The target is a thioesterase from Pseudomonadota.

Target sequence: MTNLQDLDWDYPEPFFIERTVGPGDIDGFDHTNNTVYLQWLDQCTWAHTEAAGLSAENCVDLNRGMAVIRHEIDYLISAKLDDHLVIGDWVTVNDGRLRAQRQYQIIRVNDGRTLLRAKTDYVCTDLKRGRPARMPEQFVSNYPVLPGVAAKLASAPSSAEG

Starting binder: SRVIIYNLTIFAKMSKEEFKQWMKEYYQEQLEDAKEKMKKMSKEERKKYKKDLLKHLKEIQNDMIKDHEMARGEELNEEEFDIMLRKVSEALG

Computed backbone of the complex, before any changes:
């Protein structure tokens, strides 16, 4: 039995969800709509945050949310009808104060190929005022960069501005 | 292919002067938080904490300035923010 954890993930210990590409996900030319990929990334993020103990309702109660300010998405291979996909993510930066990042990877189970990589930048916000605001302790403790992920990031070459 | 998508609404809503005021308030919050935490530390622990904090605040400053400049299409005077950060450093001893 293939363990989905053993797929060719960029970092250890991905949080992941599974999707099968359905007719509603594709256009008339058998291409997955680019907006569907964003929906899957968002679904993975919310599943991950909920598993970590911070649902949308919790964020409303705290009057704090991590607002997306930037997505960087590399579309590598188009997903096709009936493809079985695993959407994984990791928190890759949490500064403990204001900003965080996630990275994502979508892998097709059948052939182990990576279809998409993404990075998302976040700023903690005061939800009522719509302004940047410092993180509550819950965001610091519940969005850890896992030690194995941090180690892998530290060994990677630094990137210049693109 | 690579696609980059921005949502800079939280920055676009703030004028240059509102952003400066926000950063000043943020640094005041960080200063007060740091003073409270440092009360529980040894002298050597305080020195390391201060060094790490100032480095980190500079990184946040750079990122926030970049985002605001992109959202507004206006350059900010980085020196004004460096002065604010220097005041935090001085207040921490």
């Amino acid at each position: 039995m293939t363990n989905l954890q053993d797929l060719d993930w960029d970092y250890p210990e991905p949080f992941f969800i599974e999707r099968t590409v359905g007719p509603g996900d594709i256009d008339g030319f058998d291409h997955t709509n680019n907006t569907v990929y964003l929906q899957w990334l968002d679904q993975c993020t919310w599943a991950h945050t909920e598993a970590a103990g911070l649902s949308a309702e919790n964020c409303v109660d705290l009057n704090r949310g991590m607002a997306v300010i930037r997505h960087e998405i590399d579309y590598l291979i188009s997903a096709k009808l009936d493809d079985h996909l695993v959407i994984g993510d990791w928190v890759t930066v949490n500064d403990g104060r204001l900003r965080a990042q996630r990275q994502y990877q979508i892998i097709r189970v059948n052939d182990g190929r990576t279809l998409l990589r993404a990075k998302t930048d976040y700023v903690c916000t005061d939800l009522k005022r719509g302004r940047p605001a410092r993180m509550p302790e819950q965001f610091v403790s519940n969005y850890p960069v896992l030690p194995g992920v941090a180690a892998k990031l530290a060994s990677a070459p630094s990137s210049a501005e693109g | 292919s690579r696609v980059i998508i921005y949502n800079l609404t939280i920055f676009a809503k703030m004028s240059k002067e509102e952003f400066k005021q926000w950063m000043k308030e943020y640094y005041q919050e960080q200063l007060e938080d740091a003073k409270e935490k440092m009360k529980k530390m040894s002298k050597e622990e305080r020195k390391k904490y201060k060094k790490d904090l100032l480095k980190h605040l500079k990184e946040i400053q750079n990122d926030m300035i970049k985002d605001h400049e992109m959202a507004r299409g206006e350059e900010l005077n980085e020196e004004e923010f460096d002065i604010m950060l220097r005041k935090v450093s001085e207040a921490l001893g």

All structures and binding effects described here are computed predictions, not measurements.

Variant 1 makes R2F and N7V in the binder's N-terminal strand. Predicted affinity is far lower. In the starting design, R2 forms salt bridges with target E72 and D74, and N7 pairs its backbone with target I69. The variant cannot be placed reliably, so its contacts are unknown. Removing the charge beside two acidic residues is a plausible cause, though N7V may contribute.

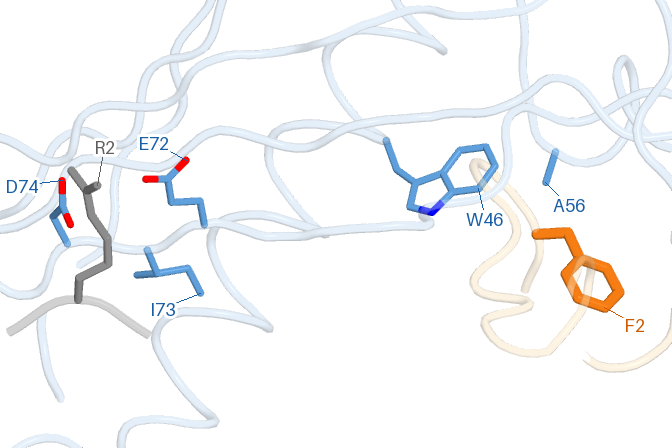
R2F overlaid on the earlier pose near target E72 and D74, with the old side chain gray, the new one orange and target residues blue. In every panel, a dashed line is a polar contact in that particular model; some don't hold up in repeat predictions, and the text doesn't count them.

Variant 2 pairs S1G with R2M in the same strand and scores far below the starting design. G1 keeps the backbone hydrogen bond to target Y75. M2 still rests against target D74, but a neutral side chain cannot replace either salt bridge. Binder Y6 also loses its hydrogen bond to target R70.

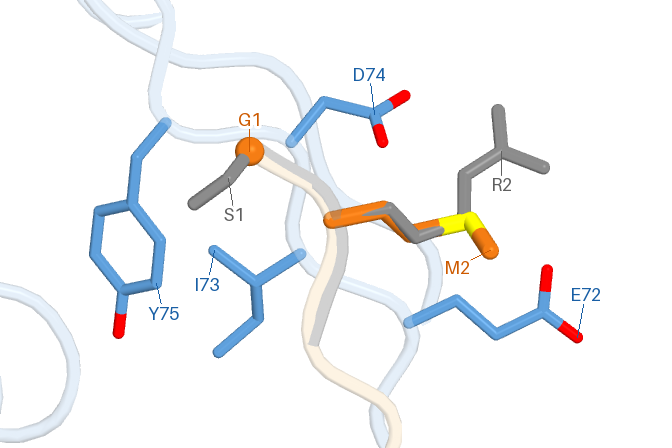
S1G and R2M beside target E72, D74 and Y75.

Variant 3 carries I10H in the first helix and H56R in the third. Predicted binding is reduced. I10 lies against target V123, T125 and P132, whereas H10 meets A67, T125 and G130 and hydrogen-bonds to the G130 backbone. That bond may not repay the lost nonpolar packing. Binder position 56 only grazes the target with either side chain.

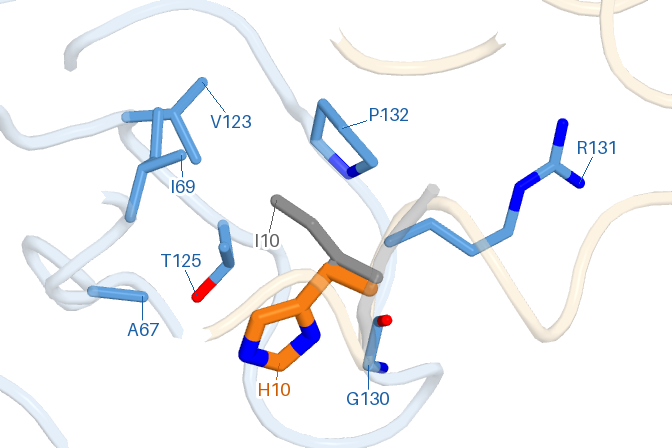
I10H among target A67, V123, T125, G130 and P132.

Variant 4 changes the second helix with E29H and D33Q, and the modelled interface deteriorates. Both original acids sit at the edge of contact with target R134. H29 packs against that arginine and hydrogen-bonds to it, while Q33 makes no lasting contact. Losing negative charge near R134 may outweigh the new bond.

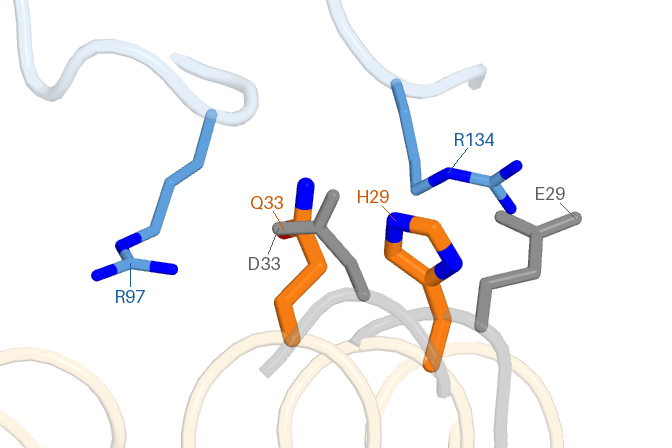
E29H and D33Q with target R97 and R134.

Variant 5 combines Y26F in the second helix with H56N and D63Q in the third. Predicted affinity is higher. Y26 leans on target R134, while F26, lacking the hydroxyl, meets target L98, a suitable partner for a nonpolar ring. H56 only brushes target R97, but N56 hydrogen-bonds to the backbone of target D95. Q63 stays against target R99, exchanging a salt bridge for a hydrogen bond. Any of these could supply the gain, and all three mutations carry forward as the working design.

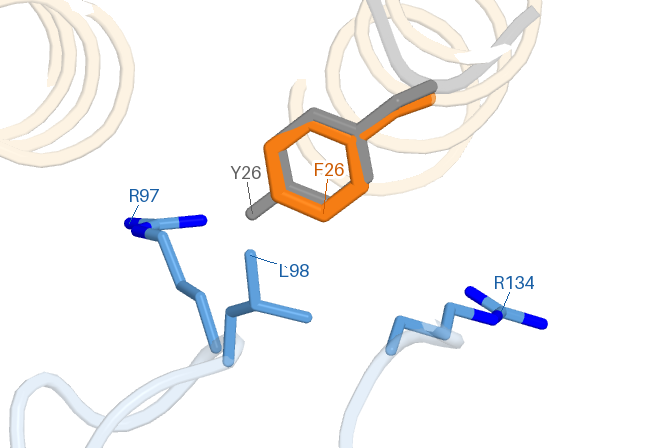
Y26F beside target R97, L98 and R134.

Variant 6 adds M14Q, in the loop after the first helix, and L57W, in the third helix. It is expected to be a weaker binder than the working design. Before and after, position 14 only skims target R131 and P132, as position 57 does target R97. Binder K13 loses its packing and hydrogen bond with target G130, which suggests an indirect effect.

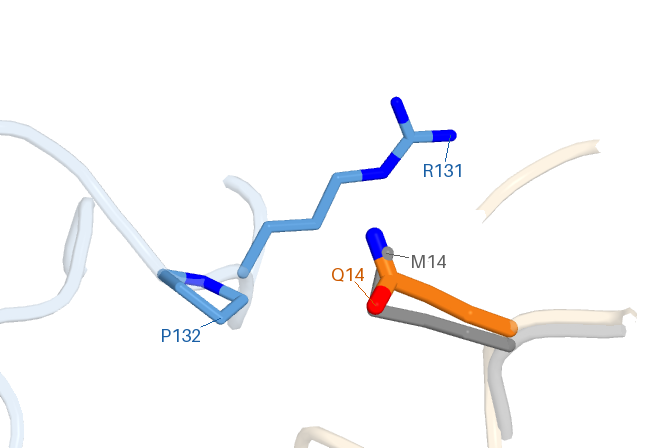
M14Q near target R131 and P132.

Variant 7 introduces Q30M in the second helix and D67Y in the third. The modelled interface improves. M30 gives up the glutamine's hydrogen bond to target R97 and lies against both R97 and R134. Y67 trades a salt bridge with target R99 for packing against target I69, which binder I10 now also reaches. Covering this isoleucine and the arginines' hydrocarbon stems may be worth more than the lost polar bonds, although neither mutation is tested alone. Both join the working design.

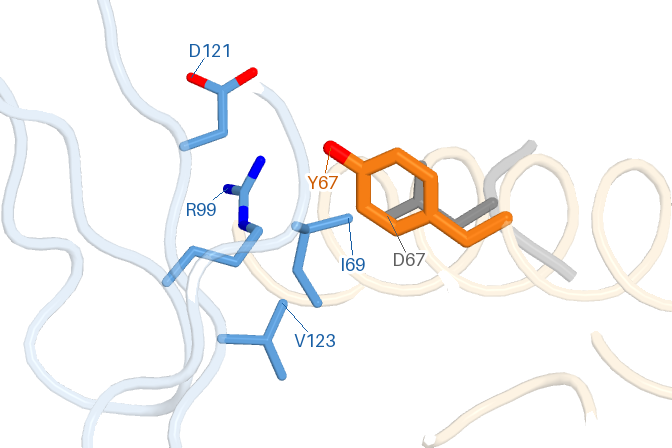
D67Y with target I69, R99 and V123.

Variant 8 places I4L and Y6H in the strand. Predicted binding is sharply reduced. I4 and Y6 both press against target R70, and Y6 hydrogen-bonds to it, but their replacements hardly reach the target. The binder shifts, and its R2 loses the salt bridge to target E72. Leucine is less suited to a strand than isoleucine and histidine is shorter than tyrosine, so either could loosen this edge.

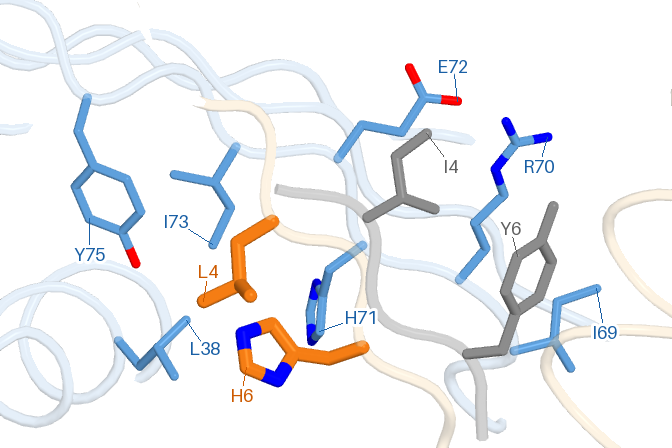
I4L and Y6H along target I69, R70, H71 and E72.

Variant 9 makes R2H in the strand, I10F in the first helix and M14E in the following loop. It scores below the working design. H2 touches target E72 and hydrogen-bonds to D74, without the salt bridges. F10 keeps target T125 and G130 but exchanges I69 and P132 for A67, perhaps because a ring fits this spot poorly. E14 largely loses the methionine's contact with target R131.

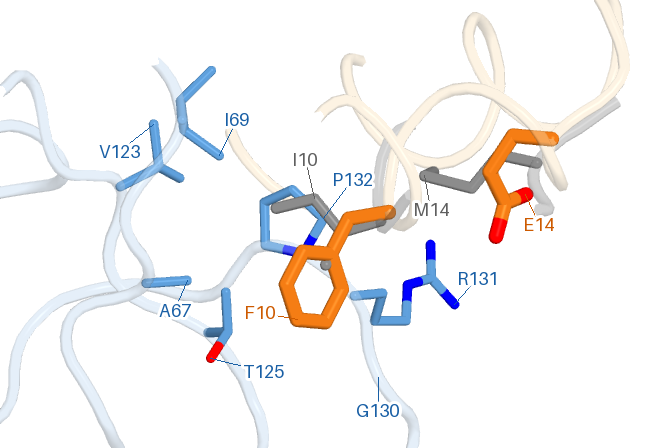
I10F and M14E near target A67, T125, G130 and R131.

Variant 10 brings together V3I in the strand, E29R in the second helix and Y49G in the third. Predicted affinity is much lower. In the working design, V3 pairs with the backbone of target I73 and packs against target Y75, E29 rests on target R134, and Y49 just brushes target R97. No dependable pose emerges to explain the drop. R29 might repel the target arginine, and glycine might destabilize its helix.

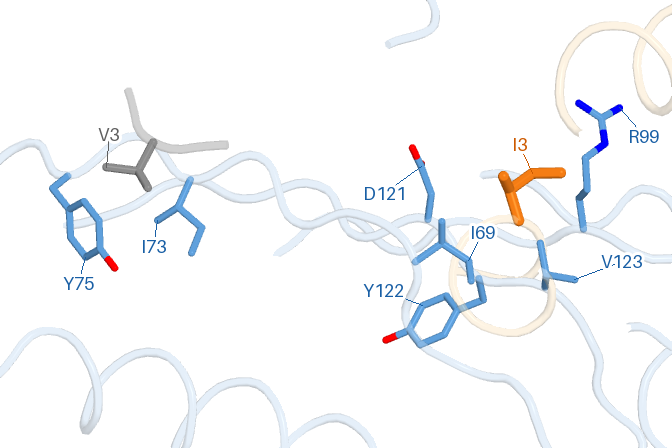
V3I superimposed on the earlier pose, near target I73 and Y75.

With I4S in the strand, L8F in the adjoining loop and E59M in the third helix, variant 11 is expected to be a much weaker binder. The small, polar S4 loses the packing against target R70, and M59 cannot keep the glutamate's salt bridge to target R99. F8 sits more closely on target I69 than the leucine does, but this apparently fails to compensate.

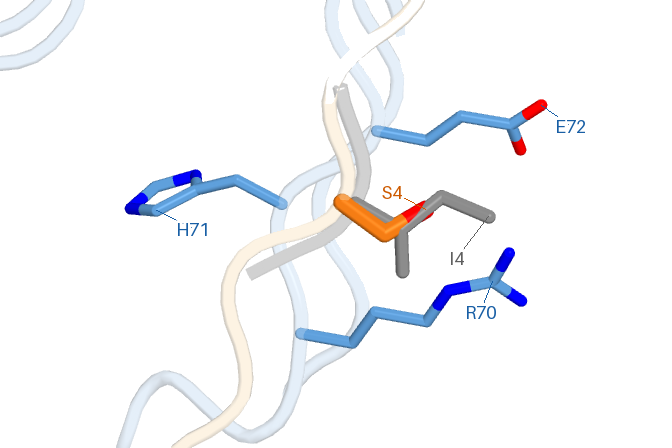
I4S beside target R70, H71 and E72.

Variant 12 joins E29R in the second helix to L53F and L57A in the third, and scores far below the working design. Beforehand, E29 contacts target R134, L53 lies against target R97, and L57 is marginal to the interface. The variant's placement is too uncertain to read new contacts. Charge repulsion is again possible, as is disturbed helix packing from resizing two leucines.

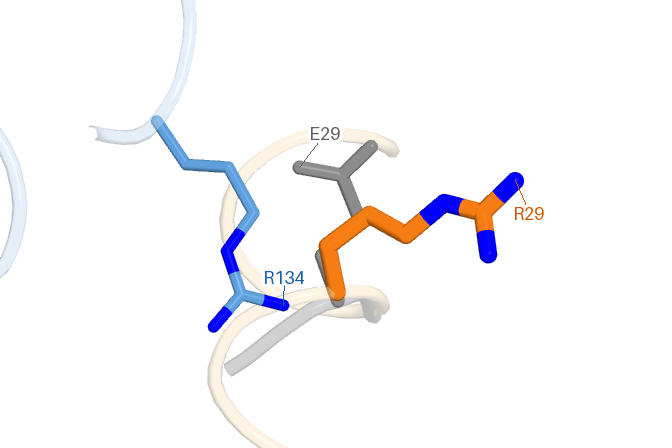
E29R overlaid on the earlier pose beside target R134.

Variant 13 has S1K at the strand's tip and E29W in the second helix. Predicted binding is greatly reduced. S1 normally shares a backbone hydrogen bond with target Y75, and E29 meets target R134. Tryptophan adds bulk and removes a complementary charge, but without a trustworthy pose the cause stays open.

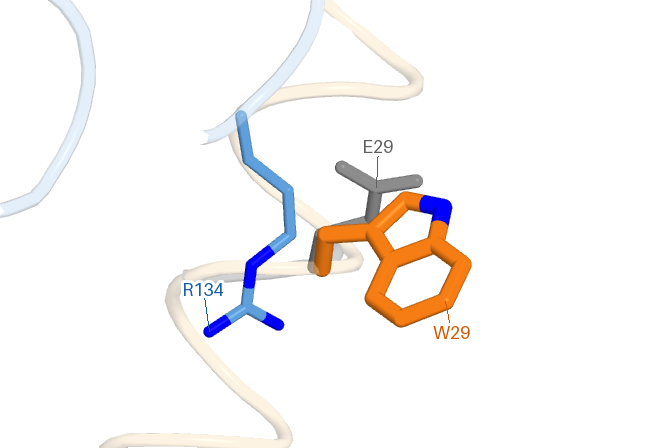
E29W superimposed on the earlier pose, with target R134.

Variant 14 makes R2E in the strand, I10G in the first helix and K66Y in the third. The modelled interface deteriorates markedly. E2 leaves target E72 and D74, plausibly repelled, and takes over the backbone pairing with target I73 from binder V3. It also contacts target Y75, which binder S1 and V3 release, so the strand appears to slip out of register. G10 has no side chain to replace the isoleucine's packing, and position 66 has no steady contact either way.

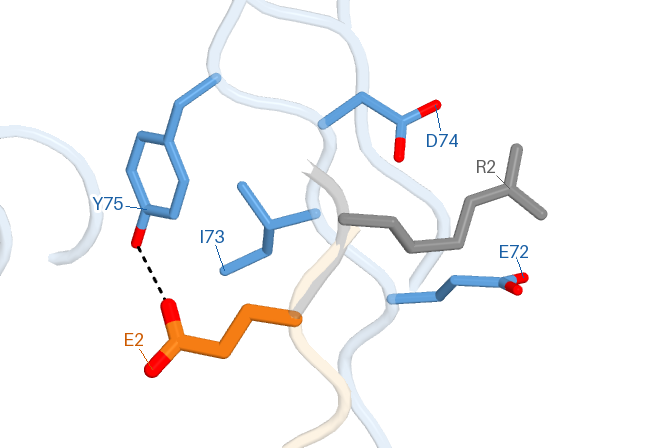
R2E along target E72, I73, D74 and Y75.

Variant 15 combines R2H in the strand with E59T in the third helix. Predicted affinity is far lower. H2 abandons the salt bridges to target E72 and D74 and lies against target W46. T59 meets target R70 in place of the salt bridge to R99, and binder F26 and E29 come away from target R134. Such different partners suggest that the binder has moved after losing charged anchors.

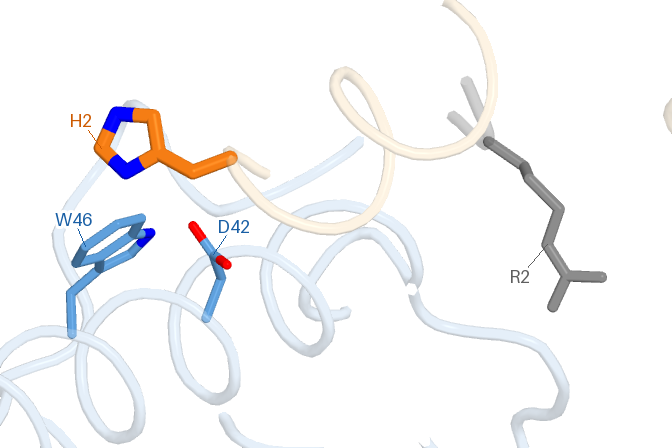
R2H near target D42 and W46, with the earlier binder overlaid on the new pose.

The best design is variant 7, which carries Y26F, Q30M, H56N, D63Q and D67Y. It scores far above the start, and its interface is modelled with confidence.

Final binder: SRVIIYNLTIFAKMSKEEFKQWMKEFYQEMLEDAKEKMKKMSKEERKKYKKDLLKNLKEIQNQMIKYHEMARGEELNEEEFDIMLRKVSEALG

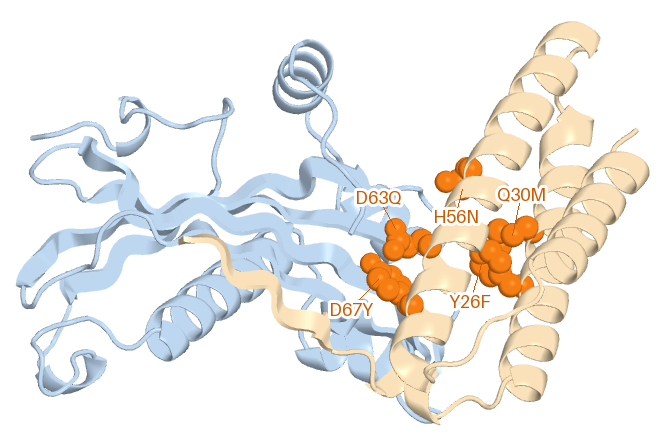
The final complex, with the target pale blue, the binder pale orange and side chains that differ from the start as orange spheres.

The predictions favor a binder whose strand pairs with the target's, joining the backbones of binder positions 1, 3, 5 and 7 to target Y75, I73, H71 and I69. Between these, they favor arginine at 2 for target E72 and D74, and isoleucine at 4 and tyrosine at 6 for target R70.

On the helices, the preferred side chains are largely nonpolar or aromatic. Binder I10, F11 and Y67 cover target I69, while binder W22, F26, I60 and M64 surround target L98, and binder M30 lies against target R97 and R134. Polar partners border this patch: binder N56 at target R97, binder E59 and Q63 at target R99, and binder E29 and D33 at target R134.

Predicted binding is reduced in variants that replace binder R2, weaken packing on target R70, put a ring or glycine at binder position 10, or remove the acids at 29 or 59. Every variant changes several residues, so these preferences are inferred from combinations.